The starting design is a 92-residue minibinder modelled against a fungal enoyl-CoA hydratase.

Target: MARSSFTTAPPEVRYVLLTFPAPHVLLVTINLAKQMNSLPVAACWEMDRVWKWFDAEDELRVGIVTGAGNKAFSAGMDLKEHQAPNSTNSSPDLTHYPPTGFAGLTRRVGKKPIIAAVNGHAHGGGFEIALNSDIVLASRNATFRLPDVMRGTAALEGAFPRICRTFGLQRAMLLALTAYTLGAVEAKEWGLVAQVVGEEDVVREAVKMANLMAGFSPDSLIVSRAGVRQAWETASVDQSTSIISEKYAKALMSGENALEGMKAFKEKRAPKWTGSKL

Starting design: MKVKIKAQKIKQHGLIVVQMNIDIDGKEVPATLTQDKKGKLFFNIFGKKKRDKKTEKILDKLADKHAEEIVKKVKENSKDNEPYEFEIEVKE

A model of the two together, with the target as the first chain:
Amino acid sequence: MARSSFTTAPPEVRYVLLTFPAPHVLLVTINLAKQMNSLPVAACWEMDRVWKWFDAEDELRVGIVTGAGNKAFSAGMDLKEHQAPNSTNSSPDLTHYPPTGFAGLTRRVGKKPIIAAVNGHAHGGGFEIALNSDIVLASRNATFRLPDVMRGTAALEGAFPRICRTFGLQRAMLLALTAYTLGAVEAKEWGLVAQVVGEEDVVREAVKMANLMAGFSPDSLIVSRAGVRQAWETASVDQSTSIISEKYAKALMSGENALEGMKAFKEKRAPKWTGSKL
Amino acid sequence: MKVKIKAQKIKQHGLIVVQMNIDIDGKEVPATLTQDKKGKLFFNIFGKKKRDKKTEKILDKLADKHAEEIVKKVKENSKDNEPYEFEIEVKE
């Protein structure tokens, strides 16, 4: 029997389920399967609070996002809410997404890594979640689509720069302008999806990967993730490298976990990591 | 002492998840208890920052000695996603 004692409590949730399938791992399940896991604005703010808690809680190292049921990861924006904006809320802030975007994810930089376990259709905002996730695993029945042009809207939570950078201009135009449905196998071929797995296995495989990652230094995960992500924001490889080194090198290499990693290696034992102070 | 537990069982992704509020002398402690497909248990207790030593000792005993009893009671006496309340006797 394994046990963890968390410093803080998770925020209260209504639209998602929070589960802890392995030590140091948070699994967030979008729990609106009856509406294809489409998210109202309130759910995006709820998830923003969850991801902020996730980044702040020392016992957590790796996050996973998935959808409930077997049909959809997320169909994106709640269309009924969009058709009647502000009908349930007079406050302008509740009709807008958090600064971290749809699901608190599509514009999130954050600290800790997040795996998208794409269990089904990832459309509109759902596709945008996957595009900004650190690692994407997909079930064989998963699809990725920007249906926005069919509805007179546009995918404004980060899709356009990400599909272009991930897939190249012509594939990005196909997705953006035709609502092309990208299947899981093709998404792996195009470079979005790290692994395609059986329909009932995608969360299990995400948990296995998260558990592997959680066995590494939390500091090293945070810095390595930040380093890779800096290349999205900075065209120059050398400048990107310098930015990350200037920000993290001293704190990382003089920190408790770097010292523990070197000591454990010398002593031929498993390292005992502490929560990141980065 | 008798520890009151308000629980809700959820089956998710091949896991049995018991979401709980554990009441120890009027102080509520949020926790989860997860059982994987192989029957292995993971007990998570939240909000350590504000707990006193007596509460911590009872929680340690509950997790170490009673996790299987909790799962068994919840499995036998509740439906998925429905609240279920029960007591566990924890030796002080």

The binder's fourth strand, Leu41 to Phe46, and the following loop pair with the target's N-terminal strand through backbone hydrogen bonds. Asp60 and Asp64 on the binder's helix form salt bridges with target Arg3, while binder residues 10 to 17 meet a patch around target Leu17, Thr19 and Thr29. All structures are computed, and every binding verdict is a prediction drawn from them rather than a measurement.

Each candidate alters the binder and is compared with the incumbent, the best design so far.

Q: A candidate has lysine in place of Leu41, which touches target Met1 and pairs with Ala2, and tryptophan in place of loop residue Gly47, which pairs with target Phe6. Is it a stronger binder, weaker, or unchanged?

A: Much weaker, by prediction. Both positions lose their backbone hydrogen bonds, and the tryptophan only grazes the target. The strand pairing probably frays at both ends, though the blame cannot be divided.

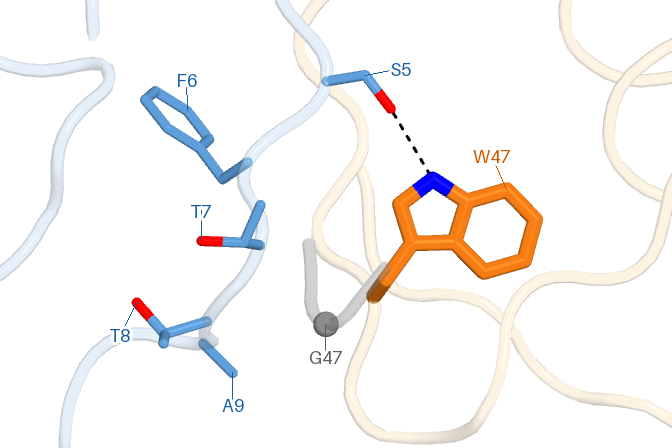
Tryptophan in place of Gly47 near target Phe6, Thr7 and Thr8, with the old side chain gray, the new one orange and target residues blue. Only one of the repeated predictions is pictured each time, with dashes for its possible hydrogen bonds; the discussion ignores those that don't recur across predictions.

Q: Would I regret ordering phenylalanine alone in place of Leu41, the neighbor of target Met1 and Ala2?

A: Probably; predicted binding gets worse. The ring hardly reaches either residue, and the backbone bond to Ala2 disappears. Leucine's shape seems to matter beyond its being hydrophobic.

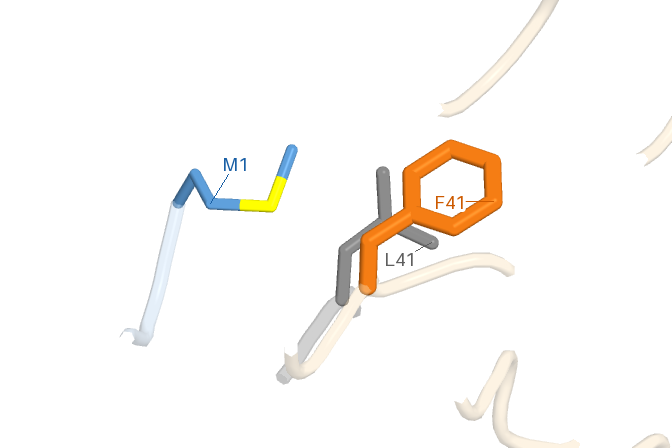
Phenylalanine in place of Leu41, beside target Met1.

Q: How does a candidate fare with isoleucine in place of Gln12, which lies against target Leu17 from the first strand, and tyrosine in place of Phe42, which rests on target Ala2 and Pro23?

A: It fares far better in the model and becomes the incumbent. Ile12 keeps the Leu17 contact, while Tyr42 adds target Ala22. A nonpolar partner for leucine and a longer aromatic side chain are both plausible gains, but neither is tested alone.

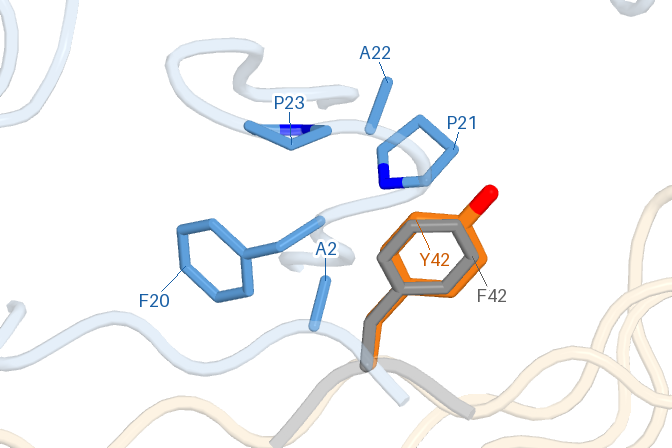
Tyrosine in place of Phe42, with target Ala2, Ala22 and Pro23.

Q: Take isoleucine in place of Val17, valine in place of Leu41 and serine in place of Gly47. The originals contact target Thr19, Met1 and Ala2, and the backbone of Phe6 and Thr8, respectively. Stronger, weaker or no change?

A: Far weaker, as computed. Ile17 still meets Thr19, but backbone bonds to Ala2 and Thr8 go, as does binder Lys49's hold on target Thr7. The loop may need glycine's flexibility, although the other substitutions cloud that inference.

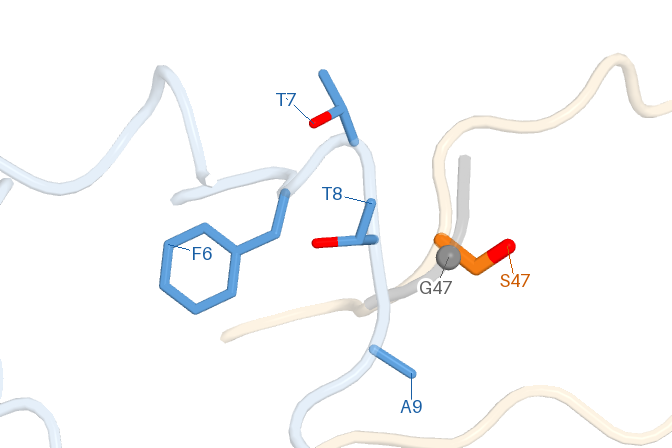
Serine in place of Gly47, near target Phe6 to Ala9.

Q: Phe43 pairs with target Ala2 and Ser4, Asn44 touches target Phe6 and Phe20, and Asp60 bridges to target Arg3. Would I regret asparagine in place of Phe43, histidine in place of Asn44 and threonine in place of Asp60?

A: Very likely; modelled binding is far worse. The strand pairing survives and His44 keeps both aromatic neighbors, but neutral Thr60 scarcely reaches Arg3. The lost salt bridge is one suspect; removing a large hydrophobic side chain at 43 is another.

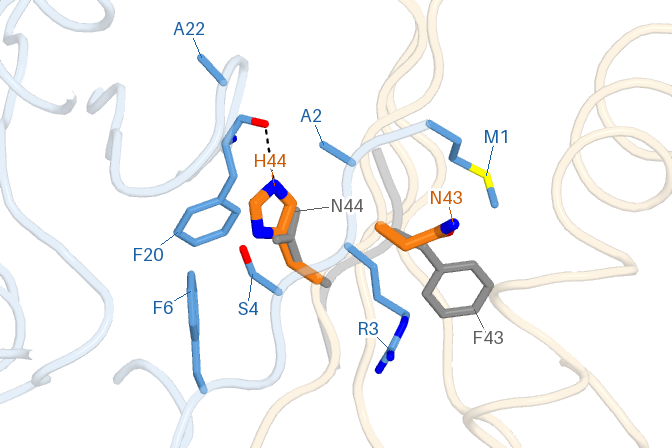
Histidine in place of Asn44 and asparagine in place of Phe43, near target Arg3, Ser4, Phe6 and Phe20.

Q: Pro30, on the third strand, only brushes target Ala9. How does arginine in place of Pro30 compare with the incumbent?

A: About equally, by prediction, so the incumbent stays. Arg30 gains a hydrogen bond to target Pro10's backbone and a salt bridge with Glu12, while contacts with target Phe20 and Ala22 slip elsewhere. These changes may cancel, or the new polar bonds may barely repay the water they displace.

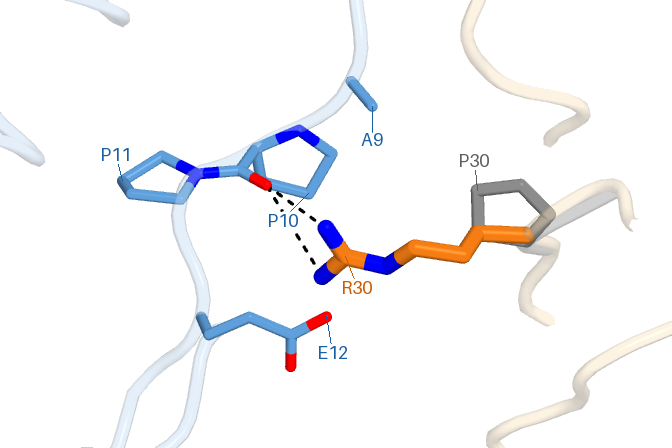
Arginine in place of Pro30, with target Pro10 and Glu12.

Q: On the helix, try arginine in place of Glu56, glutamine in place of Ala63 and serine in place of Ala67. Ala63 sits against target Arg3; the others graze Ser5 and Met1, respectively. Which bin: stronger, weaker or unchanged?

A: Weaker, and by a large predicted margin. Gln63 hydrogen-bonds to Arg3 and Ser4, and Ser67 meets Met1, but Arg56 finds no stable partner. The binder's loop loses backbone bonds to target Thr7 and Thr8, and its Lys48 comes close to the like-charged Arg3. Those disturbances may outweigh the gains.

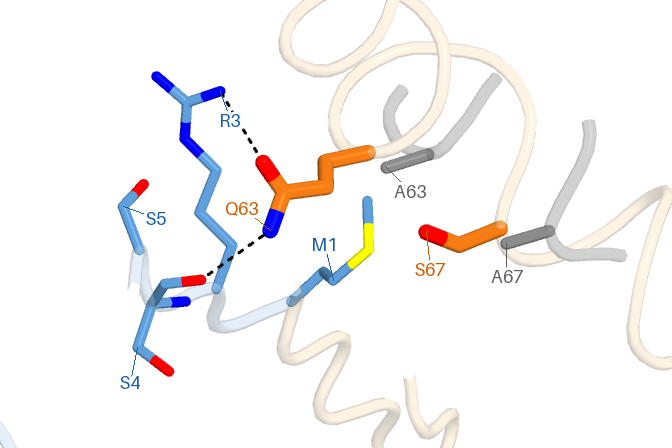
Glutamine in place of Ala63 and serine in place of Ala67, near target Met1, Arg3 and Ser4.

Q: Asp60 holds target Arg3 through packing, a salt bridge and a backbone hydrogen bond. Is glutamate in place of Asp60 an order I would regret?

A: No, it improves predicted binding and is carried forward. Glu60 keeps the packing and salt bridge but drops the backbone bond. Its extra methylene may let the charges meet more comfortably, though the contacts alone do not explain the gain.

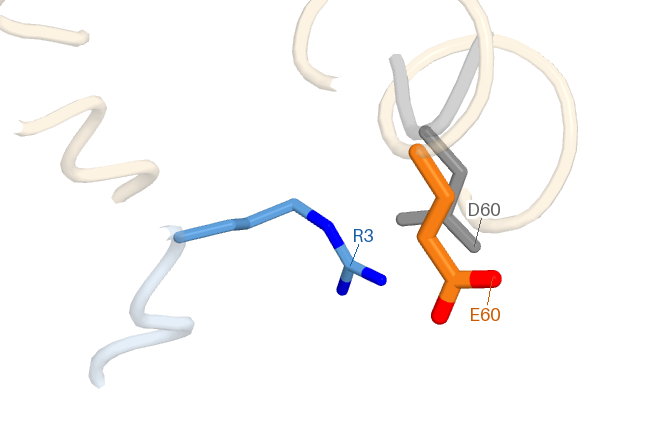
Glutamate in place of Asp60, beside target Arg3.

Q: Lys73, farther along the helix, has no lasting contact with the target. How does isoleucine in place of Lys73 fare?

A: About the same in the model, and it is not kept. Ile73 makes no lasting contact either, so the position is probably too remote to matter.

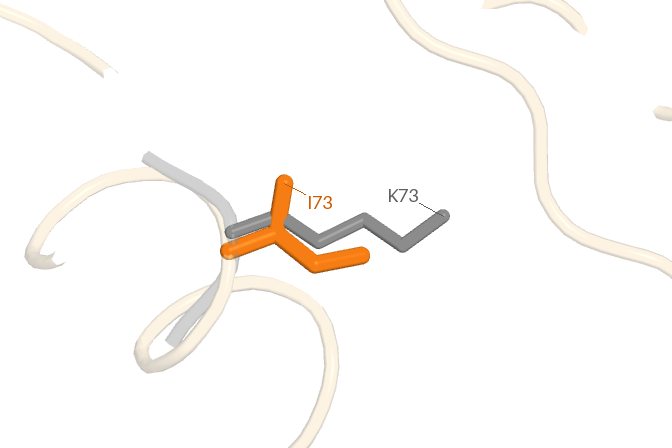
Isoleucine in place of Lys73, with no target residue close enough to draw.

Q: Consider glutamine in place of Phe43, methionine in place of Ile45 and tyrosine in place of Phe46. Phe43 and Ile45 pair with the target strand; Phe46 nestles among target Phe6, Ala9, Pro10 and Phe20. Stronger, weaker or no change?

A: Much weaker, the prediction says. All three keep their partners, yet flanking backbone bonds to target Ala2 and Thr8 vanish. A hydroxyl may suit the nonpolar pocket poorly, or the other substitutions may loosen the binder's strand; the contacts do not settle it.

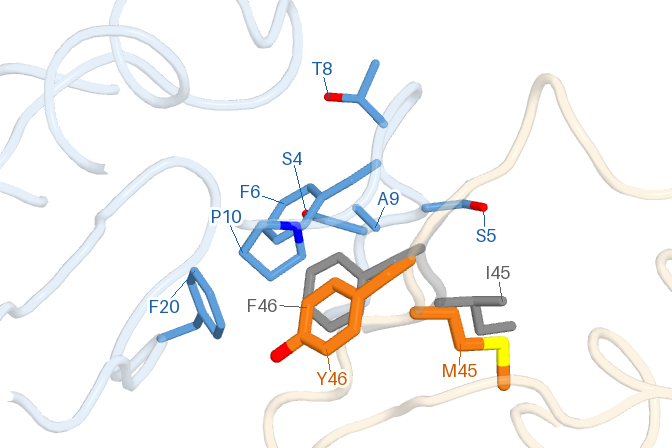
Tyrosine in place of Phe46 and methionine in place of Ile45, near target Ser4, Phe6, Pro10 and Phe20.

Q: Would I regret leucine in place of Thr34, lysine in place of Phe46 and glutamate in place of Asp64? Thr34 skims target Phe20, Phe46 occupies the pocket beside it, and Asp64 touches target Met1 and bridges to Arg3.

A: Probably; it is predicted to be far worse. The model cannot place this binder reliably, so its contacts are unknown. Putting a charge in a hydrophobic pocket is a likely cause, though not an isolated one.

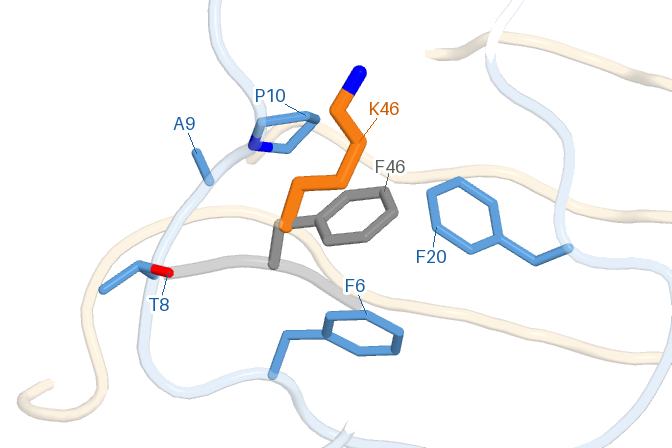
Lysine in place of Phe46, laid onto the incumbent's pose near target Phe6, Pro10 and Phe20.

Q: How does a candidate fare with phenylalanine in place of Leu41 and methionine in place of Phe43, where both originals pair with target Ala2?

A: It fares worse, as modelled. Both new side chains touch target Met1, but position 41 again loses its backbone bond, and the helix loses its hydrogen bond to target Ser5. Phe41 is unfavorable alone in the starting design, so Met43 need not be at fault.

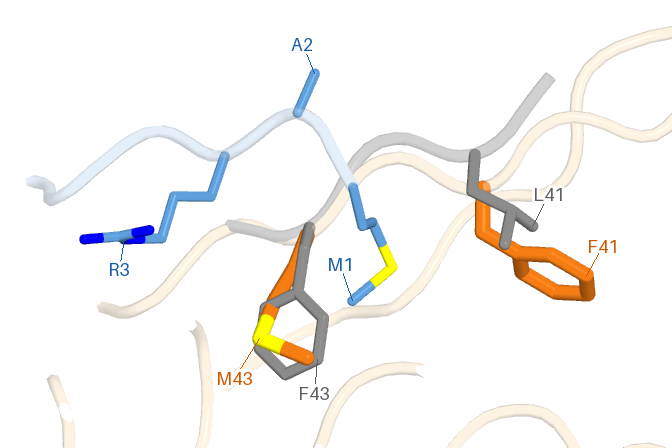
Methionine in place of Phe43 and phenylalanine in place of Leu41, near target Met1 to Arg3.

Q: Sort leucine in place of Ile45, which pairs with target Ser4 and Phe6, together with isoleucine in place of the pocket residue Phe46. Stronger, weaker or unchanged?

A: Far weaker, by prediction. Leu45 keeps the pairing and adds target Ser5, but Ile46 misses Ala9, and binder Leu41 loses its bond to Ala2. The smaller side chain at 46 may underfill the pocket.

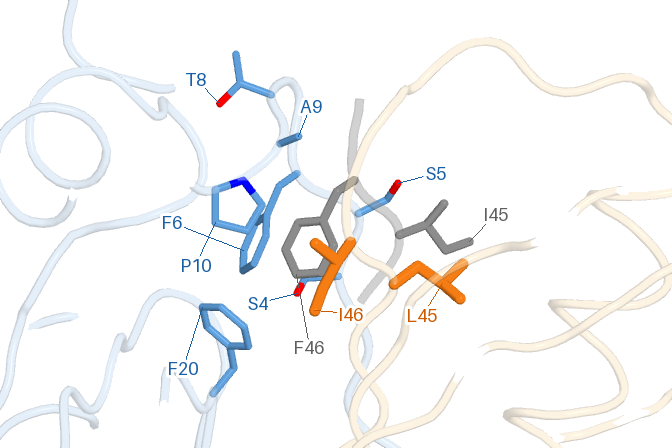
Isoleucine in place of Phe46 and leucine in place of Ile45, near target Ser5, Phe6, Ala9 and Phe20.

Q: Would I regret just isoleucine in place of Phe46, the ring among target Phe6, Ala9, Pro10 and Phe20?

A: Very likely; this alone makes computed binding far worse. Ile46 retains Ala9 and Pro10 but loses both phenylalanines, and loop bonds to target Thr7 and Thr8 go. The pocket apparently needs the size and flat face of a ring.

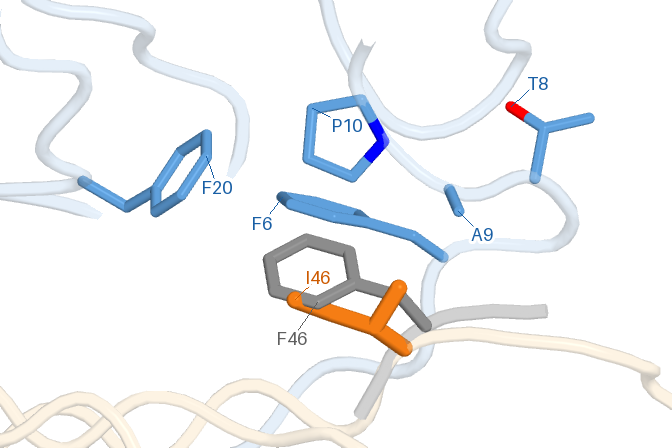
Isoleucine in place of Phe46, with target Phe6, Ala9, Pro10 and Phe20.

Q: Thr32, on the third strand, touches target Phe20; Lys38 is a loop residue without a steady partner; Asn44 touches target Phe6 and Phe20. How do glutamine in place of Thr32, glutamate in place of Lys38 and alanine in place of Asn44 fare?

A: They fare better in the model and give a new incumbent. Gln32 hydrogen-bonds to the backbone of target Leu18 and Phe20, Ala44 keeps only Phe6, and Glu38 stays unengaged. Binder Thr34 and Tyr42 gain hydrogen bonds to target Phe20 and Ser4, respectively. Alanine may make room for these neighbors, but the credit belongs to the set.

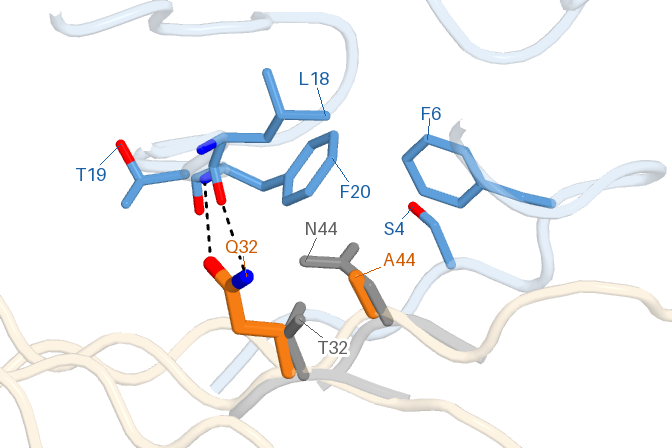
Glutamine in place of Thr32 and alanine in place of Asn44, near target Phe6, Leu18 and Phe20.

That candidate is the overall best, with a confidently modelled interface and far better predicted binding than the start. It carries Ile12, Gln32, Glu38, Tyr42, Ala44 and Glu60.

Final design: MKVKIKAQKIKIHGLIVVQMNIDIDGKEVPAQLTQDKEGKLYFAIFGKKKRDKKTEKILEKLADKHAEEIVKKVKENSKDNEPYEFEIEVKE

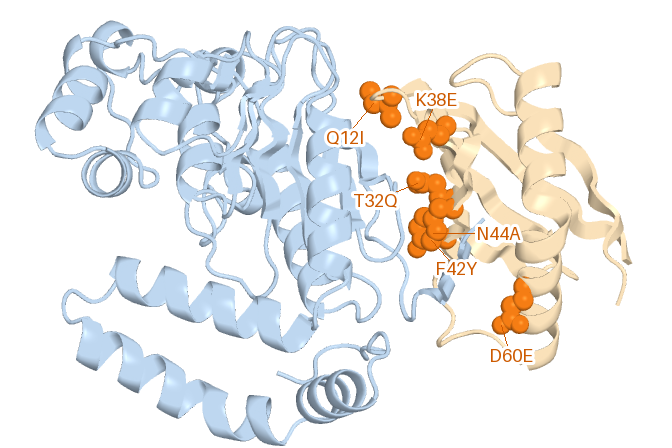
The final complex, target pale blue and binder pale orange, with side chains that differ from the start as orange spheres.

The predictions favor a binder that pairs with the target backbone from Ala2 to Thr8. Leucine belongs at binder position 41, where every replacement tried loses the Ala2 bond. Phe46 is the clearest side-chain requirement, filling the pocket of target Phe6, Ala9, Pro10 and Phe20. Phe43, Ile45 and Gly47 are safest kept, though they are only ever changed in combination.

Around that strand, the models favor acids at binder positions 60 and 64 facing target Arg3, with glutamate preferred at 60. Tyr42 near target Pro23 with Ile12 near Leu17 is a favored pair, and Gln32 along the target backbone with a small Ala44 belongs to a favored set. They argue against shrinking or charging position 46, and against trading strand or loop pairing for extra peripheral contacts.